# Side-chain changes at a nanobody interface with a bacterial DUF503 protein

The starting design is a nanobody that sits against a strand of a bacterial DUF503 domain-containing protein and reaches the neighbouring helix and loops.

Target sequence: MIIGLRTVELFIPHAQSLKEKRQVLRRIKDRVKSKLNVSYSEIDHQDKWQRSCLGFVTIANRRVDIDRRLDSIIRIIEADDRVVVVEMEQEYL

Starting design: EVQLVESGGGVVQPGGSLRLSCVASRISIEDLRMAWYRQTPGNQRDWLATIKSSGGTYYADSVKGRFTVSRDNAKNTVYLQMNSLRPEDTALYYCRDFRNMYWGQGTLVTVSS

Co-folded model of the target and the binder:
Amino acid sequence: MIIGLRTVELFIPHAQSLKEKRQVLRRIKDRVKSKLNVSYSEIDHQDKWQRSCLGFVTIANRRVDIDRRLDSIIRIIEADDRVVVVEMEQEYL
Amino acid sequence: EVQLVESGGGVVQPGGSLRLSCVASRISIEDLRMAWYRQTPGNQRDWLATIKSSGGTYYADSVKGRFTVSRDNAKNTVYLQMNSLRPEDTALYYCRDFRNMYWGQGTLVTVSS
């Protein structure tokens, strides 16, 4: 059993309020939830309009399944023109 | 194994220009998001610019209007054109994709009169 954690630092260049940021993040979270078996939360920058850090966690038996699943998250995020991935980290627990 | 190799750094006077290159091997960059970062001693790496596989470009406020990210898929290379350089742009510059969790050695840019 392996636990994978992906943290993703985001820039939201056109958000003009916390409400606008949250609408963008909700769309990403809903799309990830619909396609992947992962748990997620905003873990930093909750008070900033144009920044966010999202944490994604998943569990599998093989590291390759963790890697494939967590890589799919980045592809979903990068497909949305309203956000930019500026940093990411990955850990196994 | 995927490798990203940065080059093109050097010493330049304030107001000058440099063009950095990032050559990828063993993977095509055509379908990848590619980004540039910089780091000064004692500080975290700062994101500077991103070019998405769709061609969309995005910049940090500190470099917008002065830096331009581009790609040449035929050469499997990403570029960072840096104009109007300032002393605070002195740093070690890195490129990265989201699949490569390792940082290369980077290329040093020194802006000094």

All structures here are predicted, and the binding outcomes are computed from them rather than measured. Numbering is sequential along each chain and follows no antibody scheme.

From the binder's framework, Trp47 rests against target Phe11, Val84 and Val86, and Tyr37 hydrogen-bonds to the Val86 backbone. CDR1 meets target Glu78 and Val85, while CDR2 lies along the stretch from Glu78 to Val84. CDR3 reaches target Arg75, Glu87 and Met88. Each candidate is made from, and compared with, the best design so far, called the working design.

## 1. Arg33 to Lys and Phe98 to Leu

Binder Arg33 forms a salt bridge with target Glu78 and hydrogen-bonds to the Val85 backbone, while Phe98 lies against target Met88. With Lys and Leu in their places, predicted affinity falls sharply. The binder cannot be placed reliably, so contacts offer no explanation, and the starting design stays.

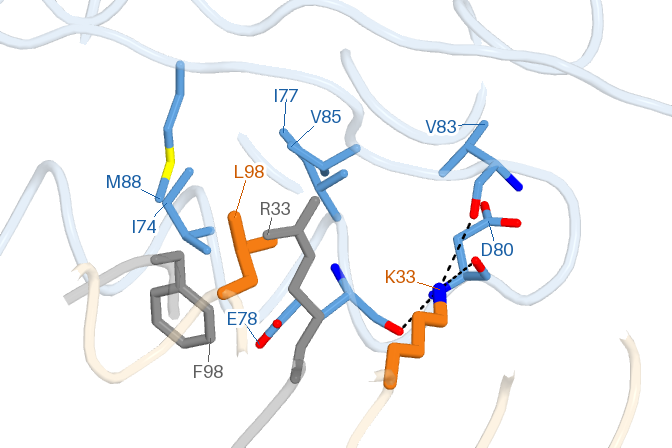
Arg33 to Lys and Phe98 to Leu, with old side chains gray, new ones orange and target residues, including Glu78, Val85 and Met88, blue. In every panel, a dashed line is a polar contact in that particular model; the text follows the consensus of the predictions, so the two can differ.

## 2. Thr50 to Ile and Ser54 to Thr

In CDR2, Thr50 contacts target Val84, and Ser54 grazes target Asp81. The changes are predicted to be harmless but bring no gain, and are not kept. Ile50 adds target Val86, and Thr54 makes no lasting contact. Binder Arg99 gains a salt bridge to target Glu78 while binder Tyr58 loses its hydrogen bond to target Asp81, so gains and losses may cancel.

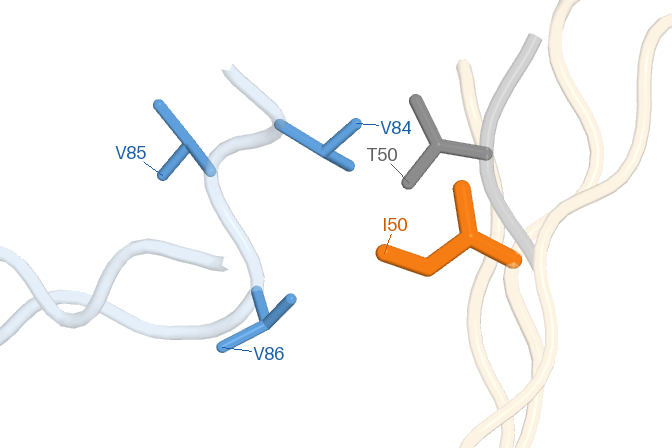
Thr50 to Ile beside target Val84, Val85 and Val86.

## 3. Tyr59 to His

Binder Tyr59 only brushes target Phe11. The His variant comes out behind in the prediction and is dropped. His59 makes the same marginal contact, which leaves the result unexplained.

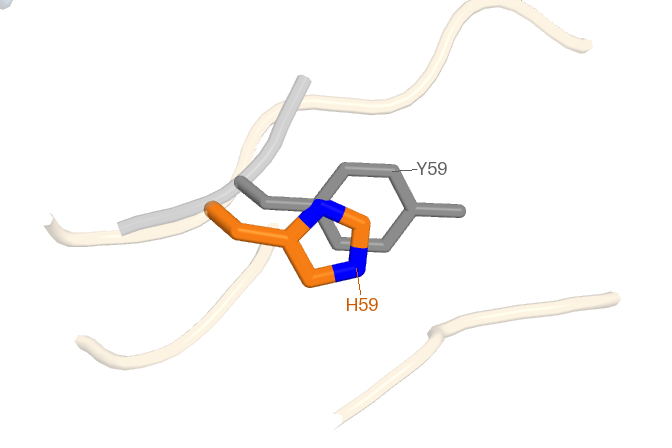
Tyr59 to His, with no target residue near enough to be drawn.

## 4. Arg33 to Tyr

In CDR1, Arg33 lies against target Glu78, pairs with its charge and hydrogen-bonds to the Val85 backbone. Tyr is predicted to improve binding and enters the working design. It keeps the Glu78 contact and the backbone bond without the salt bridge, which binder Arg99 now supplies. A rigid ring may fit this spot better than a flexible charged chain.

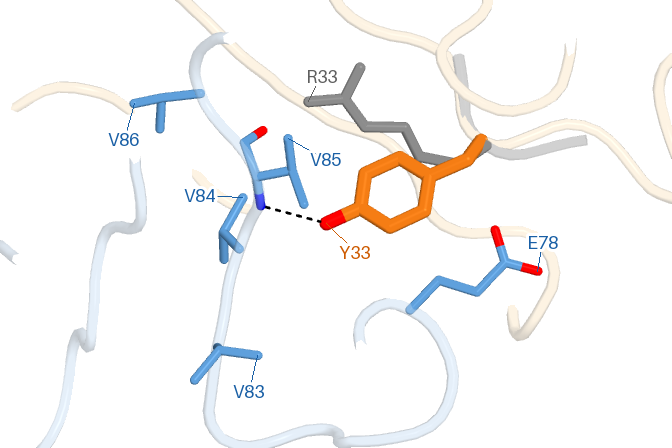
Arg33 to Tyr near target Glu78 and Val85.

## 5. Arg99 to Gln and Asn100 to Tyr

Binder Arg99 pairs with target Glu78 near the similarly charged Arg75, whereas binder Asn100 has no stable partner. Together the changes are predicted to destabilize the complex severely, and neither is kept. No dependable binding arrangement emerges. Loss of the Arg is a plausible cause, though Tyr100 may contribute.

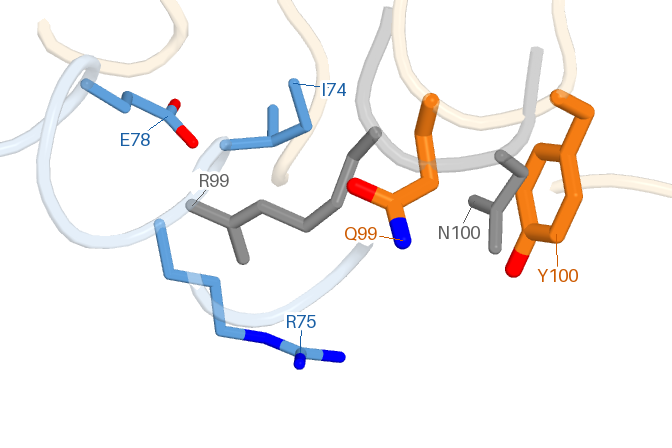
Arg99 to Gln and Asn100 to Tyr, with target Ile74, Arg75 and Glu78.

## 6. Tyr58 to Phe and Phe98 to Met

Binder Tyr58 rests on target Pro13 and Val84 and hydrogen-bonds to the Asp81 backbone. In CDR3, Phe98 covers target Val85, Val86 and Met88. Predicted affinity rises, and both changes are carried forward.

Phe58 retains the nonpolar contacts without the hydrogen bond, and Met98 settles against target Val85. Elsewhere, binder Lys52 gains a bond to the backbone of target Glu78, and binder Arg99 meets target Arg75. The loops may seat better, but neither change can be credited alone.

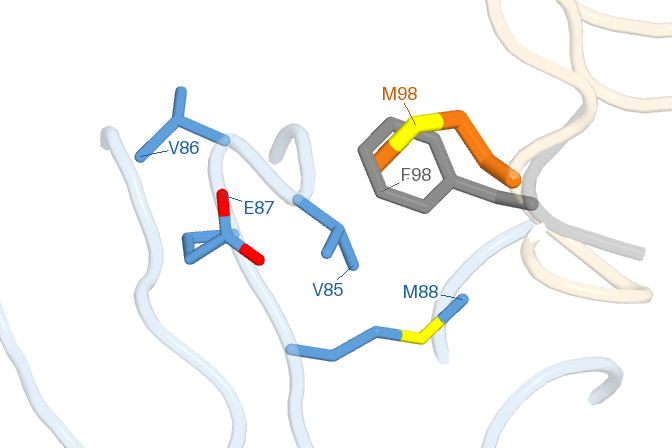
Phe98 to Met along target Val85 to Met88.

## 7. Met98 to Phe and Met101 to Asn

In CDR3, Met98 touches target Val85, and Met101 lies against target Met88 and Glu89. This pair is predicted to impair binding, so the working design stands. Phe98 spreads across target Val85 to Met88, while Asn101 has no persistent contact. Broader coverage at position 98 is apparently not enough, and either change could be responsible.

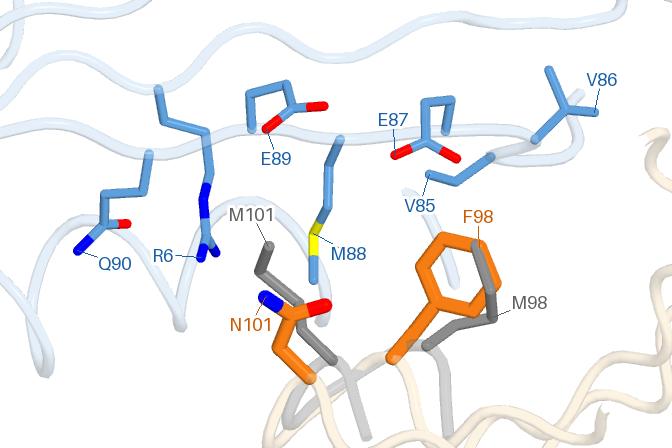
Met98 to Phe and Met101 to Asn, with target Val85, Met88 and Glu89.

## 8. Tyr33 to Asp and Tyr59 to Arg

Binder Tyr33 leans on target Glu78 and Val85 and bonds to the latter's backbone, while Tyr59 skims target Phe11. The candidate comes out behind in the prediction and is set aside. Asp33 scarcely reaches Glu78, and Arg59 has no regular contact. A short acid probably both fills the space poorly and repels Glu78, though the change at position 59 may add to the cost.

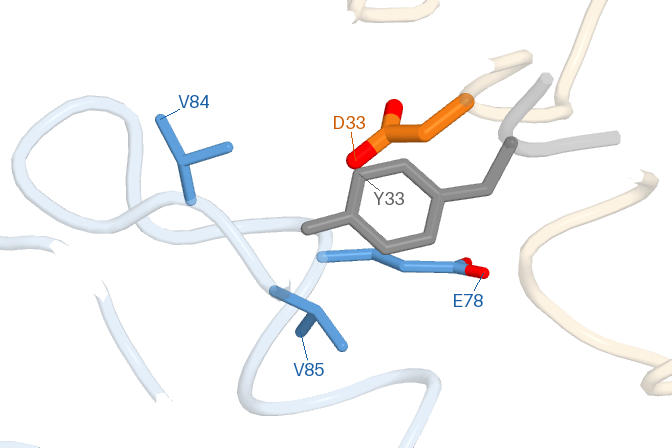
Tyr33 to Asp near target Glu78, Val84 and Val85.

## 9. Tyr33 to Glu and Arg99 to Glu

Both binder residues engage target Glu78, Tyr33 by close contact and Arg99 by a salt bridge. Replacing them with Glu is predicted to be very harmful, and the pair is discarded. The modelled placement is too uncertain to yield contacts, but repulsion between the new acids and Glu78 is a reasonable inference.

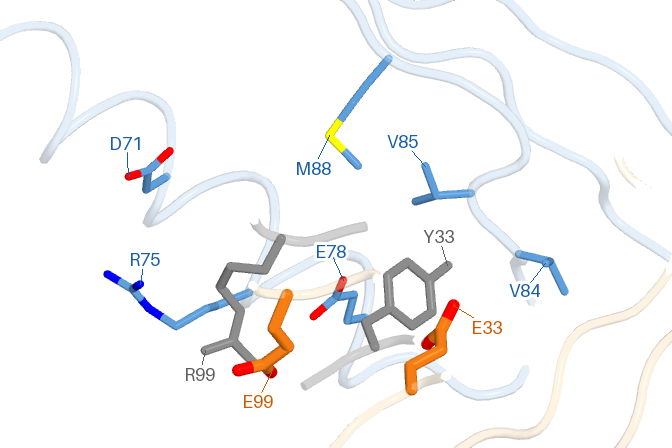
Tyr33 to Glu and Arg99 to Glu, with target Arg75, Glu78 and Val85.

## 10. Tyr33 to Leu and Lys52 to Val

Binder Tyr33 contacts target Glu78 and Val85, and Lys52 hydrogen-bonds to the target backbone at Glu78, Asp80 and Val83. Predicted affinity falls steeply, leaving the working design unchanged. Leu33 hardly meets Glu78, and Val52 holds no contact. Lys suits the exposed carbonyl oxygens typical of a helix end, and neither new side chain can donate a hydrogen bond, which likely explains much of the loss.

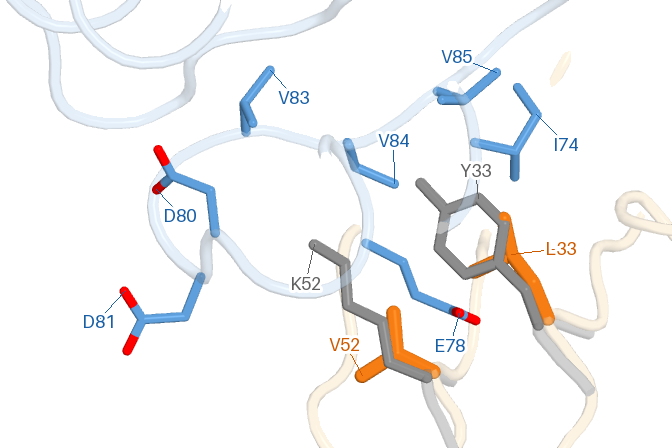
Tyr33 to Leu and Lys52 to Val, with target Glu78, Asp80, Val83 and Val85.

## 11. Phe58 to Glu and Tyr59 to Phe

In CDR2, Phe58 sits on target Pro13 and Val84, and Tyr59 lightly touches target Phe11. The changes are predicted to destabilize the complex and are not adopted. Both new residues keep those neighbours, but binder Lys52 loses its bond to the backbone of target Glu78. A carboxylate probably suits this nonpolar patch poorly, although Phe59 may share the blame.

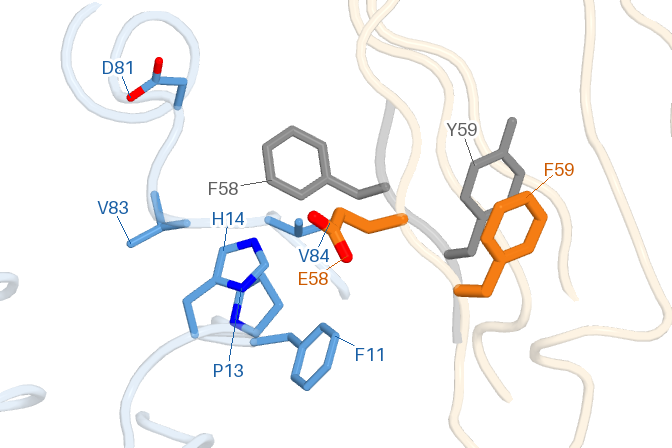
Phe58 to Glu and Tyr59 to Phe, with target Phe11, Pro13 and Val84.

## 12. Thr50 to Ile and Met101 to Ser

Binder Thr50 meets target Val84, and Met101 meets target Met88 and Glu89. In the prediction this candidate comes out far behind, and it is dropped. Ile50 again adds target Val86, but Ser101 only grazes Met88, and binder Trp47 loses contact with Val84. The cost may come from the small Ser, from Ile crowding Trp47 in this background, or from both.

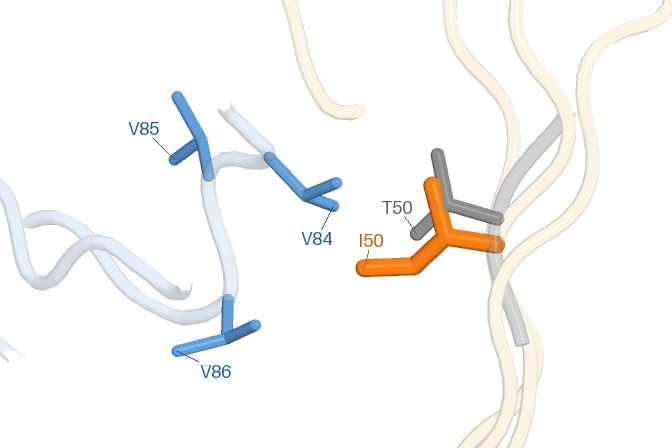
Thr50 to Ile against target Val84 to Val86.

## 13. Thr50 to Ile and Phe58 to Met

Binder Thr50 and Phe58 share target Val84, and Phe58 also covers target Pro13. The combination is predicted to impair binding greatly and is not retained. There is no trustworthy model of its contacts. Reshaping both side chains around the same valine may spoil the fit.

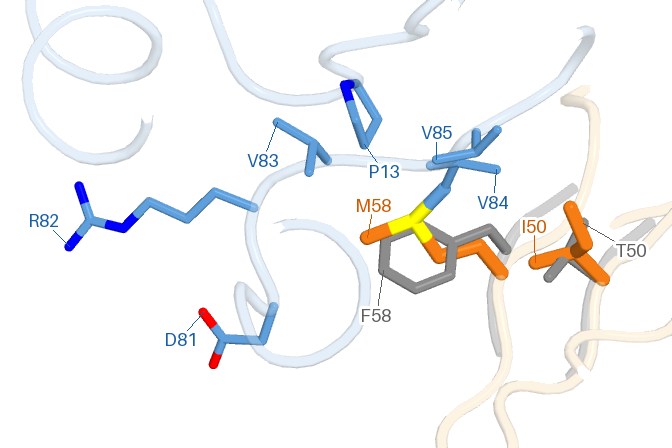
Thr50 to Ile and Phe58 to Met near target Pro13 and Val84.

## 14. Tyr59 to Arg and Arg99 to Phe

Binder Tyr59 lies at the fringe of target Phe11, while Arg99 runs alongside target Arg75 and pairs with Glu78. Predicted affinity falls, and the working design stays. Arg59 remains marginal, and Phe99 lies against target Ile74, Arg75 and Glu78. The ring may only partly replace what Arg provides, but its effect cannot be separated from that of Arg59.

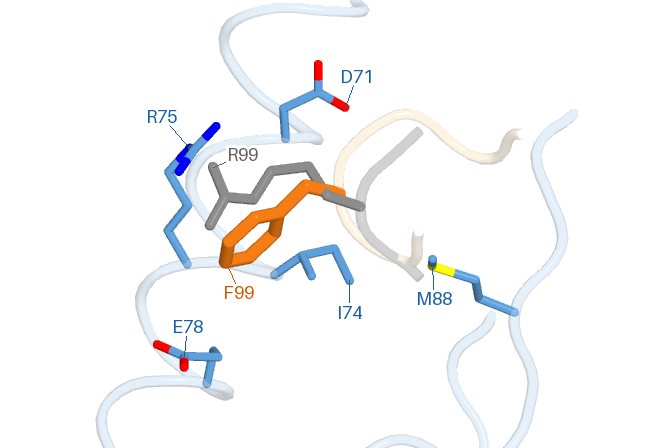
Arg99 to Phe beside target Ile74, Arg75 and Glu78.

## 15. Thr50 to Lys and Tyr59 to Phe

Binder Thr50 abuts target Val84, and Tyr59 has slight contact with target Phe11. These changes are predicted to be strongly harmful, and both are left behind. The binder finds no well-defined position. One possibility is that a long, charged Lys cannot be accommodated against the target's valines.

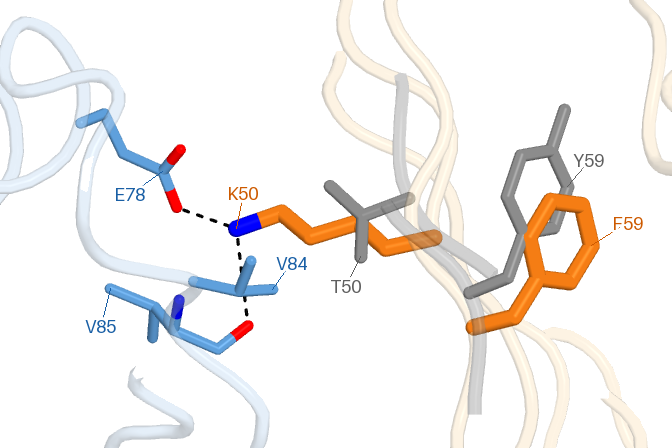
Thr50 to Lys and Tyr59 to Phe, with target Glu78, Val84 and Val85.

## 16. Arg99 to Gln

Binder Arg99 contacts target Arg75 and forms a salt bridge with Glu78. Gln alone is predicted to destabilize the complex greatly, so Arg stays. Gln99 makes only glancing contact with target Asp71, Ile74, Arg75 and Glu78. The reach and charge of Arg seem to outweigh any repulsion from Arg75, and this change could by itself account for candidate 5.

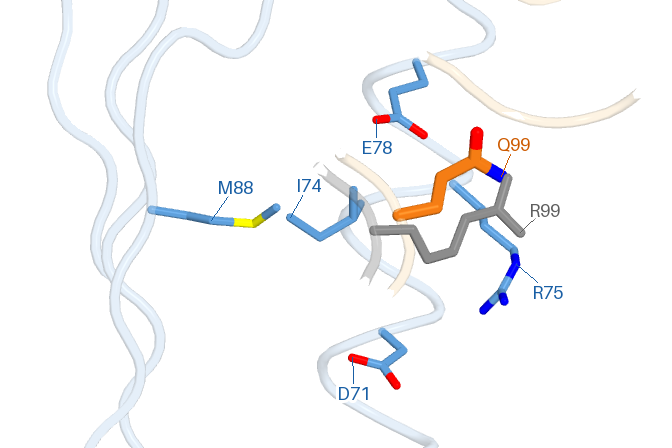
Arg99 to Gln near target Asp71, Ile74, Arg75 and Glu78.

## 17. Phe58 to Tyr and Arg96 to Asn

Binder Phe58 covers target Pro13 and Val84, and Arg96 forms a salt bridge with target Glu87. The candidate comes out far behind in the prediction and is discarded. Its position on the target is unresolved. Since earlier designs form a defined interface with Tyr58, removal of the salt bridge is the likelier main cause.

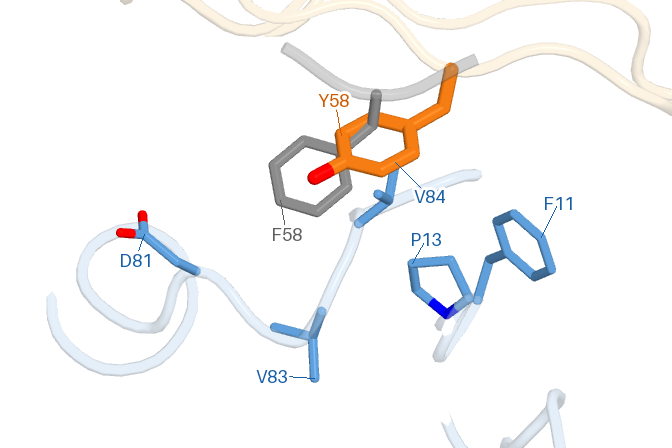
Phe58 to Tyr, with target Pro13, Asp81 and Val84.

## 18. Gly56 to Ile and Met101 to Asn

Binder Gly56 has no consistent target contact, while Met101 rests against target Met88 and Glu89. The pair is predicted to be helpful and joins the working design. Ile56 reaches target Asp81, Asn101 keeps only Met88, and binder Arg96 gains contact with Met88 too. The added surface at position 56 is a plausible source of the gain, since Asn101 also appears in the less favored candidate 7, but neither change is tested alone.

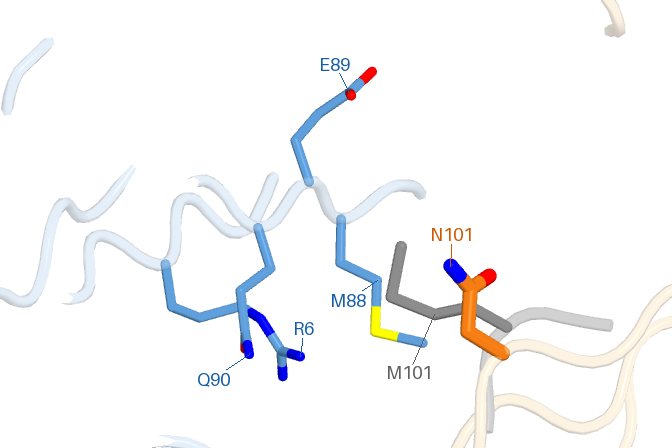
Met101 to Asn beside target Met88 and Glu89.

## The final design and what the predictions favor

Candidate 18 is the best design overall, carrying Arg33 to Tyr, Gly56 to Ile, Tyr58 to Phe, Phe98 to Met and Met101 to Asn. It comes out far ahead of the starting design in the prediction, and its interface is modelled with moderate confidence.

Final design: EVQLVESGGGVVQPGGSLRLSCVASRISIEDLYMAWYRQTPGNQRDWLATIKSSGITFYADSVKGRFTVSRDNAKNTVYLQMNSLRPEDTALYYCRDMRNNYWGQGTLVTVSS

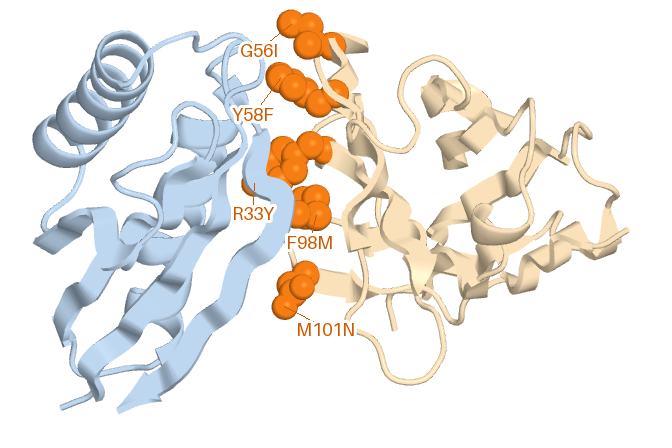
The final complex, with the target pale blue, the binder pale orange and side chains that differ from the start as orange spheres.

The predictions favor a binder that covers the target's nonpolar Phe11, Pro13, Val84 and Val86 with aromatic Trp47 and Phe58 and a compact Thr50. Around this patch, binder Tyr37 and Lys52 donate hydrogen bonds to the target backbone, and Arg96 pairs with target Glu87. Tyr37 and Trp47 are never varied, so their case rests on contacts alone.

The clearest preferences lie at the target helix, where binder position 33 favors Tyr over Arg and position 99 strongly favors Arg over Gln. In the final model, Tyr33 lies against target Glu78 and Arg99 against target Arg75, without their earlier backbone bond and salt bridge, so their size and shape may matter as well. Binder Ile56, Met98 and Asn101 meet target Asp81, Val85 and Met88 respectively, each supported only as part of a pair.

The predictions disfavor replacing binder Tyr59, despite its marginal contact. On the evidence of paired changes, they also argue against acids at positions 33, 58 and 99, Lys at 50, Ser at 101, and shortening Lys52 or Arg96 to neutral side chains.